The target is a co-chaperone DjlA N-terminal domain-containing protein from Negativicutes.

Target sequence: MYLSILTEKEKQLFLNLAYTLAYSDGEFGDEEKLLLDAYCNEMGTTFDRPETAVSLNELLESLKRDIFENNRKVVYFELLGLAVVDGKYSEEEKKVMDTIREIFGLSREFADQCYDFLTQYLQLQERLTALLLG

Starting minibinder sequence: SRVEMLREMILDIMQYGIYYAYKRMKRKVKASKSEKVKKEARKLFREFMKKANKEVNIVRNAGDNKEKMIKALLKFLRILKSYLKKLDALKD

Modelled complex:
Amino acid sequence: MYLSILTEKEKQLFLNLAYTLAYSDGEFGDEEKLLLDAYCNEMGTTFDRPETAVSLNELLESLKRDIFENNRKVVYFELLGLAVVDGKYSEEEKKVMDTIREIFGLSREFADQCYDFLTQYLQLQERLTALLLG
Amino acid sequence: SRVEMLREMILDIMQYGIYYAYKRMKRKVKASKSEKVKKEARKLFREFMKKANKEVNIVRNAGDNKEKMIKALLKFLRILKSYLKKLDALKD
């Protein structure tokens, strides 16, 4: 993942968006906390989880001005990777990702390119896993 | 450096594997009508995370030891495979 190139503010945005994506079905428990802690450890940061749900639009608008334009692409790409990782890209996840795309000012062409890349990349990872486990 | 490229590639596989494991747990929970199955799925994922995080930390702390990183990746993949098998065996 390209998360290591993000600034601290961009890392917090990614974590807030990942939290929102995980919370989208209304359930947040110990498993979601373990997942977010793993991302915090990967990025070398901490995350102060909001006590109440913040709307995706409010979150994105409040943080949008704090992200360098190219890093919006990185944040979008990494979140899309999470959404598509199991080969089942839900309608709920599609709505969240499309909202992020629109607010970040990213084209549908860029989003389609990310999707095509990620689906191929994850298939290659699966093939590598099968080869190594043999 | 080549060692850092290997570490980042291994960590990338591990992080996608972790989220995959999470989504599979959530899918089992959403599909099940049994509270017993839901609880067991969540427990399996928590046990998986404990073992997986240990291997991730080995990769982070391996320095230039490529063999140690590859061994940790292989162990992580076996842990993931075992978890998915147990998860898929849960039935309503």
């Amino acid at each position: 993942m390209y998360l290591s190139i993000l600034t601290e503010k961009e890392k917090q945005l990614f974590l807030n968006l990942a939290y929102t994506l995980a919370y989208s079905d209304g359930e947040f428990g110990d498993e979601e906390k373990l997942l977010l802690d793993a991302y915090c450890n990967e990025m070398g940061t901490t995350f102060d989880r909001p006590e109440t749900a913040v709307s995706l639009n409010e979150l994105l608008e409040s943080l949008k001005r704090d992200i360098f334009e190219n890093n919006r692409k990185v944040v979008y790409f990494e979140l899309l990777g999470l959404a598509v990782v199991d080969g089942k890209y839900s309608e709920e996840e599609k709505k969240v990702m499309d909202t992020i795309r629109e607010i970040f000012g990213l084209s549908r062409e860029f989003a389609d390119q990310c999707y095509d890349f990620l689906t191929q990349y994850l298939q290659l990872q699966e093939r590598l896993t099968a080869l190594l486990l043999g | 450096s080549r060692v850092e490229m290997l570490r980042e590639m291994i960590l990338d596989i591990m992080q996608y594997g972790i989220y995959y494991a999470y989504k599979r747990m959530k899918r089992k929970v959403k599909a099940s009508k049994s509270e017993k199955v839901k609880k067991e799925a969540r427990k399996l994922f928590r046990e998986f995370m404990k073992k997986a995080n240990k291997e991730v930390n080995i990769v982070r702390n391996a320095g230039d030891n490529k063999e140690k990183m590859i061994k940790a990746l292989l162990k992580f993949l076996r842990i993931l495979k075992s978890y998915l098998k147990k998860l898929d065996a849960l039935k309503d």

All structures and binding outcomes here are computed predictions, not measurements.

The first variant changes the starting design, our initial reference, at two sites: Met25 to Phe and Arg42 to Glu. Both original residues rest against the target's Glu31, and Arg42 forms salt bridges with it and Glu27. The pair is expected to lower affinity. Phe25 keeps its contact, but Glu42 puts negative charge beside Glu31, so repulsion in place of attraction is a likely cause. The reference stays.

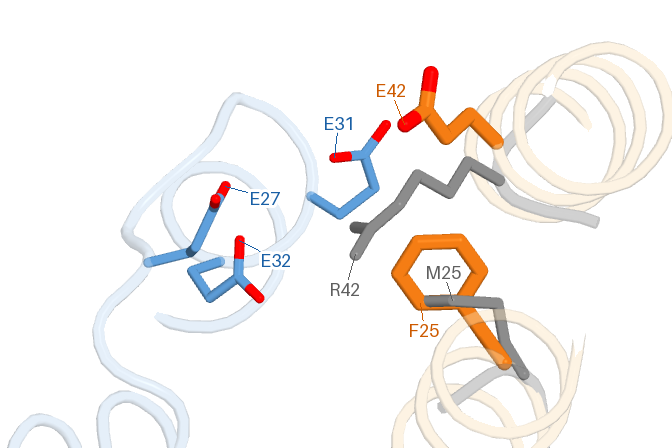
Arg42 to Glu and Met25 to Phe near target Glu27, Glu31 and Glu32, with old side chains gray, new ones orange and target residues blue. In every panel, a dashed line is a polar contact in that particular model; some don't hold up in repeat predictions, and the text doesn't count them.

Next come Glu8 to Gln and Leu11 to Met in the binder's first helix. Glu8 lies near the like-charged target Glu42, which Leu11 only grazes. This variant is predicted to bind as well as the reference, which stands. Gln8 brushes target Met1 and Met11 remains peripheral, so the repulsion removed was probably minor.

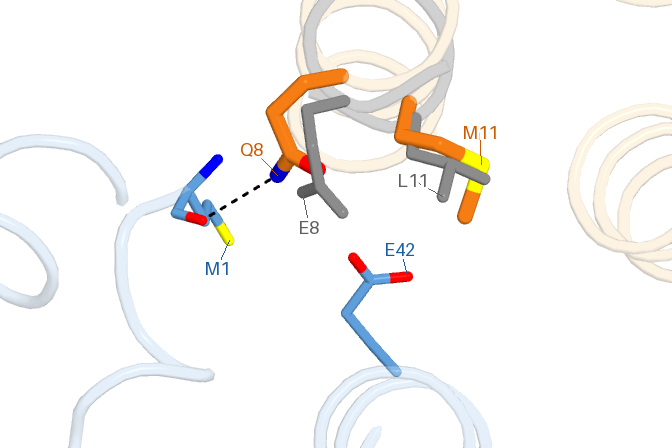
Glu8 to Gln and Leu11 to Met, with target Met1 and Glu42.

Tyr20 to Lys replaces a ring lying on target Val85 and Asp86, while Arg42 to Tyr replaces the partner of Glu27 and Glu31. Predicted binding is on par with the reference, and neither is kept. Lys20 preserves the packing and reaches target Glu126; Tyr42 touches Glu31 without the salt bridges. A gain at one site may offset a loss at the other.

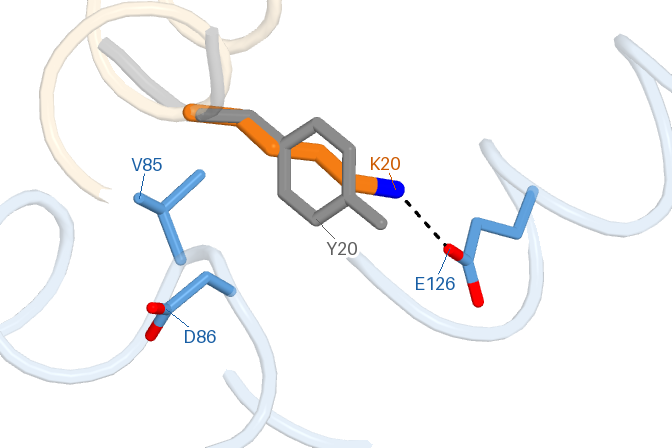
Tyr20 to Lys, with target Val85, Asp86 and Glu126.

Ile13 to Tyr is paired with Lys23 to Phe. Ile13 contacts target Gln125, while Lys23 pairs with Asp86 and Glu93 and hydrogen-bonds to the backbone of Ala83 and Lys88. The replacements are expected to reduce affinity and are dropped. Tyr13 adds hydrogen bonds to target Gln125 and Thr129, and Phe23 lies against Ala22, Tyr23 and Asp86. These gains probably cannot repay the loss of an ammonium group so well matched to the surrounding oxygens.

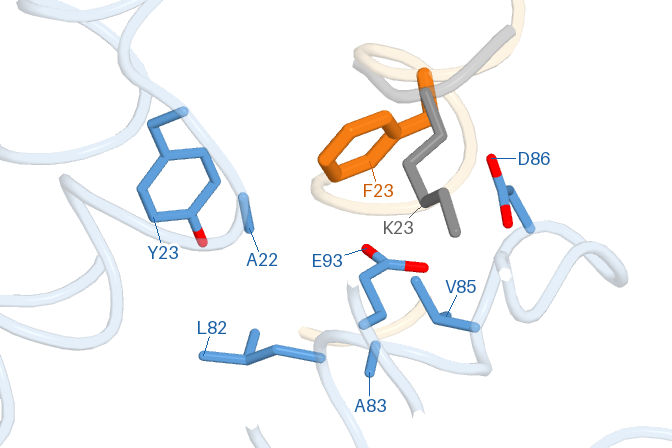
Lys23 to Phe, with target residues including Ala22, Tyr23, Asp86 and Glu93.

The next variant carries Asp12 to Ile and Arg42 to Phe. Asp12 hydrogen-bonds to target Tyr121 and Gln125, and Arg42 has its salt bridges to Glu27 and Glu31. The model makes this a weaker binder, so the reference holds. Ile12 still touches Tyr121 and Phe42 still touches Glu31, but neither offers the polar interactions, and either loss could be responsible.

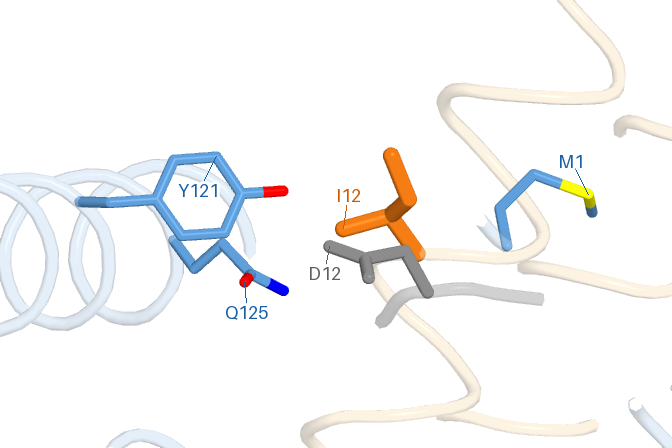
Asp12 to Ile, with target Met1, Tyr121 and Gln125.

Leu11 to Lys alters the residue at the fringe of target Glu42, and Arg27 to Leu alters one that pairs with Asp86 but sits close to the positive Lys88. Binding is presumably level with the reference, which remains. Both new side chains make only glancing contact. Perhaps the arginine's attraction and repulsion roughly cancel.

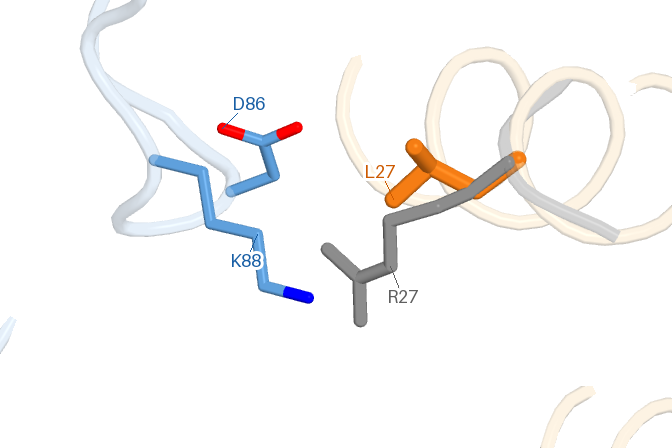
Arg27 to Leu, with target Asp86 and Lys88.

Tyr22 to Leu and Lys23 to Arg change neighbors in the first helix. Tyr22 covers target Glu32 and Leu35 and hydrogen-bonds to Glu32; Lys23 holds the network around Asp86 and Glu93. Affinity is expected to fall sharply, and the variant is discarded. The model cannot place this binder reliably, leaving no contacts to interpret. Leucine may fill the ring's space poorly, or arginine may not fit the lysine's site.

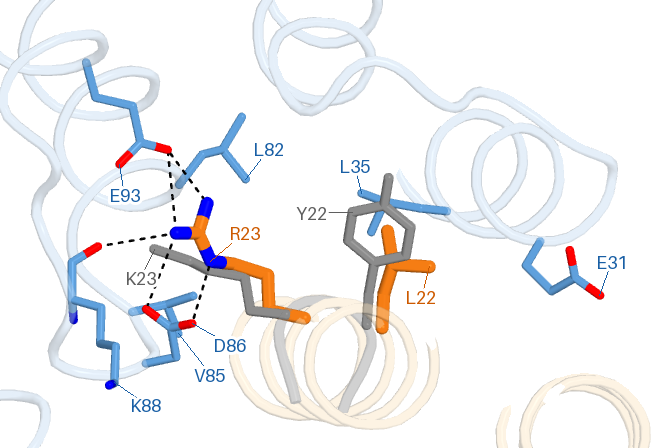
Lys23 to Arg and Tyr22 to Leu, with target residues including Glu31, Leu35, Asp86 and Glu93.

In the second and third helices, Asn53 to Ser changes a residue skimming target Ala38, and Leu77 to Gln one resting on Thr129 and Leu133. The variant is a predicted equal of the reference and is not adopted. Ser53 has no lasting contact, Gln77 keeps the leucine's partners, and binder Leu74 leaves target Leu132. This edge seems tolerant of a polar side chain.

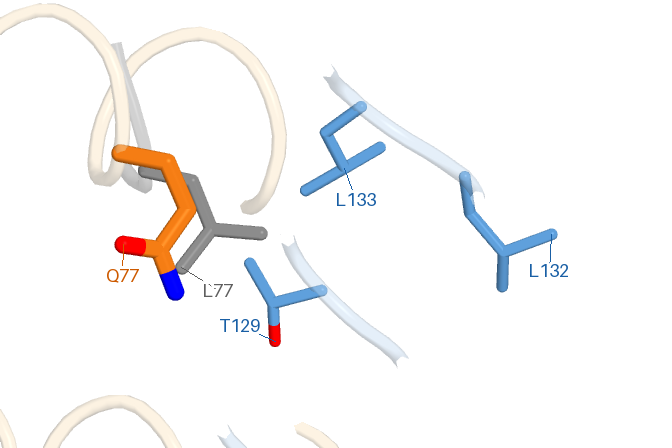
Leu77 to Gln, with target Thr129, Leu132 and Leu133.

Tyr22 to Leu returns, now with Arg46 to Ile. Tyr22 lies over target Glu32 and Leu35, while Arg46 lies along Leu34 and forms a salt bridge with Glu31. Modelled binding is far inferior to the reference, which stays. Again no dependable pose emerges. Leu22 is common to both collapses and is the natural suspect, though each time its companion also alters a salt-bridging residue.

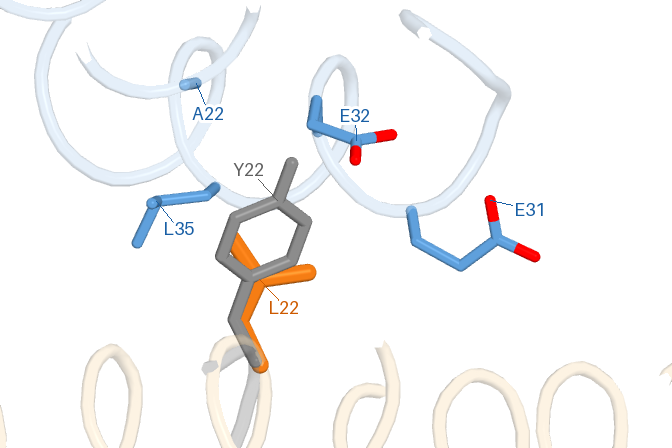
Tyr22 to Leu, with target Ala22, Glu31, Glu32 and Leu35.

Gln15 to Met is combined with Tyr20 to His. Gln15 hardly reaches target Ala38, Tyr39 and Glu42, and Tyr20 sits on Val85 and Asp86. Together they are expected to raise affinity greatly, and this variant becomes the reference. Met15 settles against all of the glutamine's neighbors plus Met1, with a backbone hydrogen bond to Tyr39, while His20 keeps the tyrosine's partners. A flexible, nonpolar chain filling an underused surface is the likelier explanation, although histidine may contribute. The gain comes despite binder Lys26 losing its salt bridges to Asp25 and Glu32, and Tyr22 its hydrogen bond to Glu32.

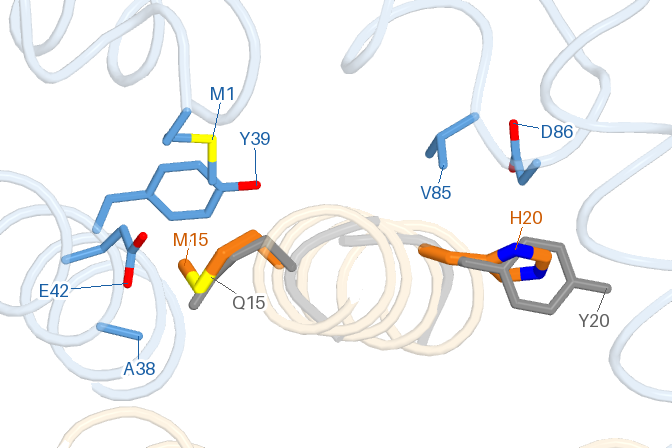
Gln15 to Met and Tyr20 to His, with target Met1, Ala38, Tyr39, Glu42, Val85 and Asp86.

Met15 to Tyr then changes that newly packed residue, alongside Arg24 to Thr at a position just touching target Asp86. The variant is predicted to bind more weakly, so both are set aside. Tyr15 retains Ala38, Tyr39 and Glu42 and hydrogen-bonds to the Ala38 backbone, but loses Met1; Thr24 makes no stable contact. The rigid ring may fit less well than methionine, or the positive charge near Asp86 may be missed.

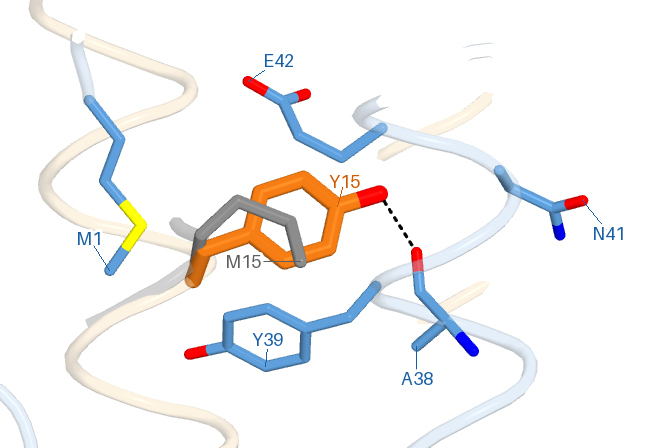
Met15 to Tyr, with target Met1, Ala38, Tyr39, Asn41 and Glu42.

Next are Tyr19 to Lys and Tyr22 to Phe. In the current reference, Tyr19 contacts target Leu35 and Leu82, while Tyr22 lies against Ala22, Glu31, Glu32 and Leu35 and hydrogen-bonds to the Ala22 backbone. Predicted binding is superior, and both are carried into a new reference. Lys19 runs along Tyr39, Leu82 and Val85 to form a salt bridge with Glu78, plausibly supplying both nonpolar packing and a complementary charge. Phe22 preserves the ring's packing, suggesting that the hydroxyl is dispensable. Binder Lys26 also regains Glu32 and Lys30 pairs with Glu92, so the credit cannot be assigned to one site.

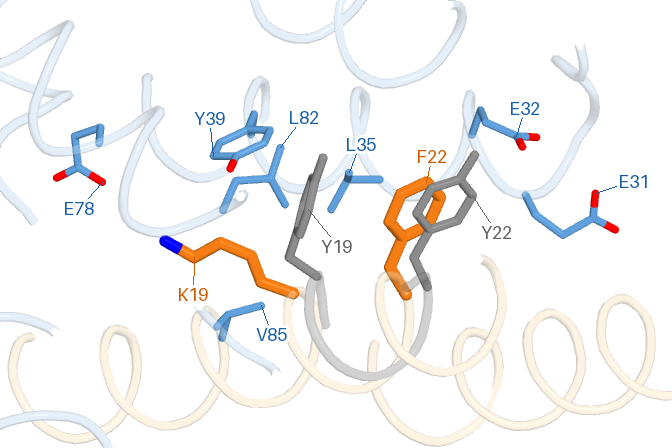
Tyr19 to Lys and Tyr22 to Phe, with target residues including Leu35, Tyr39, Glu78, Leu82 and Val85.

Arg42 to Met and Phe45 to His alter two residues lying against target Glu31, with Arg42 now bridging to Glu27, Glu31 and Glu32. They are expected to lower affinity and are not retained. Both new residues still touch Glu31, but the salt bridges from position 42 vanish and binder Arg46 no longer packs there. Poorer charge matching at this acidic patch probably contributes.

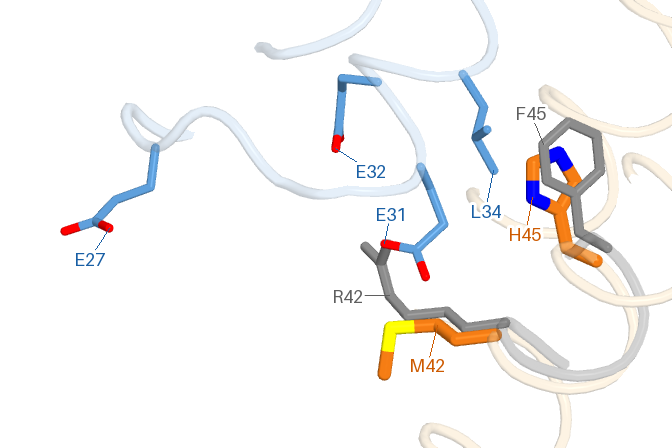
Arg42 to Met and Phe45 to His, with target Glu27, Glu31, Glu32 and Leu34.

Met5 to Gln and Lys66 to Ala involve residues with no persistent target contact. The variant is computed to be an equivalent binder, leaving the reference in place. The new side chains also stay clear of the target, which probably explains the indifference.

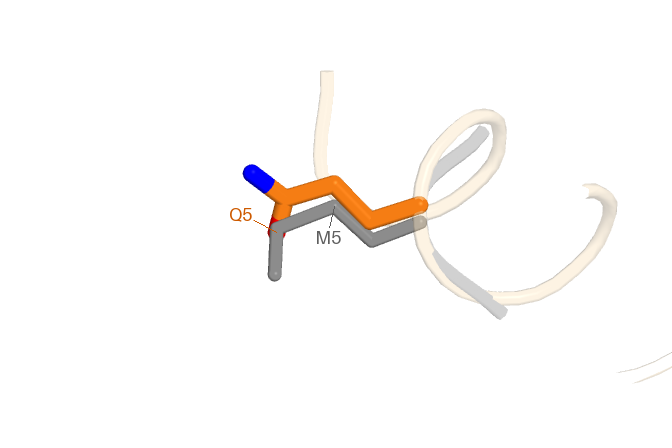
Met5 to Gln, with no target residue near enough to draw.

Arg42 to Tyr is now paired with Phe45 to Leu, again changing the arginine at the target's glutamate cluster and the ring on Glu31. Binding is presumably far poorer than the reference, which is kept. Tyr42 touches Glu31 without salt bridges, Leu45 shifts to target Leu34, and binder Arg46 loses both its packing and its salt bridge with Glu31. Since Tyr42 was tolerated earlier alongside Lys20, the large drop may reflect the loss of Phe45 or the combined disruption of this patch.

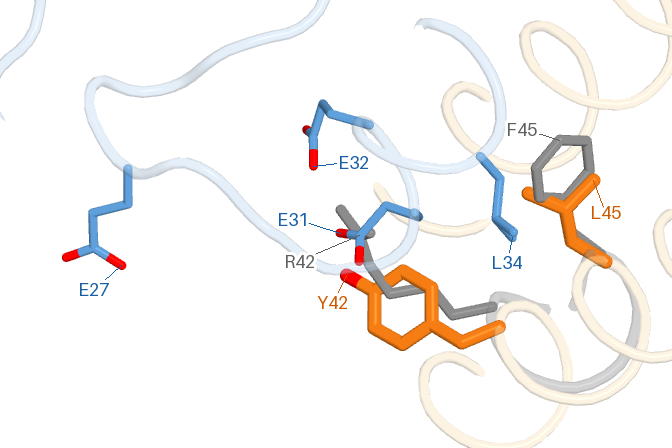
Arg42 to Tyr and Phe45 to Leu, with target Glu27, Glu31, Glu32 and Leu34.

In the third helix, Glu67 to Lys changes a residue away from the target, and Lys81 to Arg one resting on target Leu133. The pair is expected to leave affinity intact and is not taken up. Lys67 finds no partner and Arg81 keeps the same contact, which either long side chain can apparently provide.

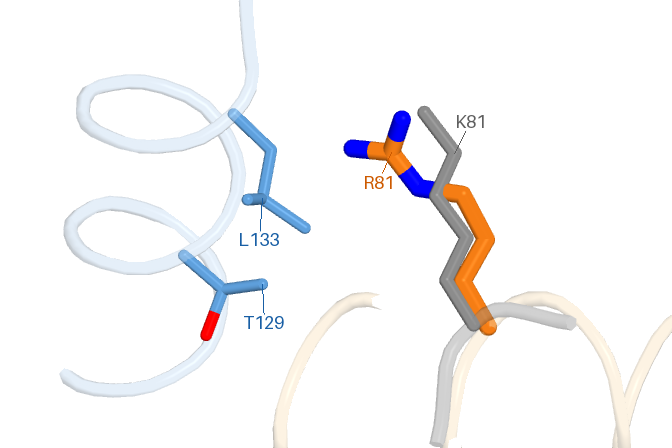
Lys81 to Arg, with target Thr129 and Leu133.

The best design therefore carries Gln15 to Met, Tyr19 to Lys, Tyr20 to His and Tyr22 to Phe, all in the first helix. It has a confidently modelled interface and is predicted to bind far better than the start.

Final sequence: SRVEMLREMILDIMMYGIKHAFKRMKRKVKASKSEKVKKEARKLFREFMKKANKEVNIVRNAGDNKEKMIKALLKFLRILKSYLKKLDALKD

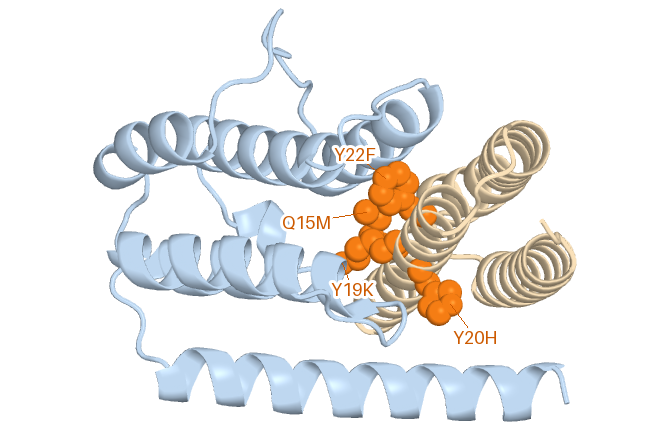
The final complex, with the target pale blue, the binder pale orange and the side chains that differ from the start as orange spheres.

The predictions favor a first helix that combines nonpolar packing with well-placed positive charge, though paired replacements make each single-site preference an inference. Binder position 15 suits a flexible hydrophobe such as methionine against target Ala38 and Tyr39, and position 22 an aromatic ring over Ala22 and Leu35. Lysine suits position 19, crossing Leu82 and Val85 to reach Glu78, and position 23, among Asp86, Glu93 and the backbone oxygens. Histidine fits at 20 beside Val85 and Asp86, and Asp12 supplies a hydrogen bond to Tyr121. Binder Tyr16, never varied, lies on Val85, Tyr121 and Leu122.

On the second helix, the predictions favor keeping Arg42, Phe45 and Arg46 together around target Glu31. They argue against an acid at 42, stripping charge and ring from that patch together, leucine at 22, and replacing Lys23. The changes tried at binder positions 5, 8, 11, 27, 53, 66, 67, 77 and 81 make little difference to predicted binding.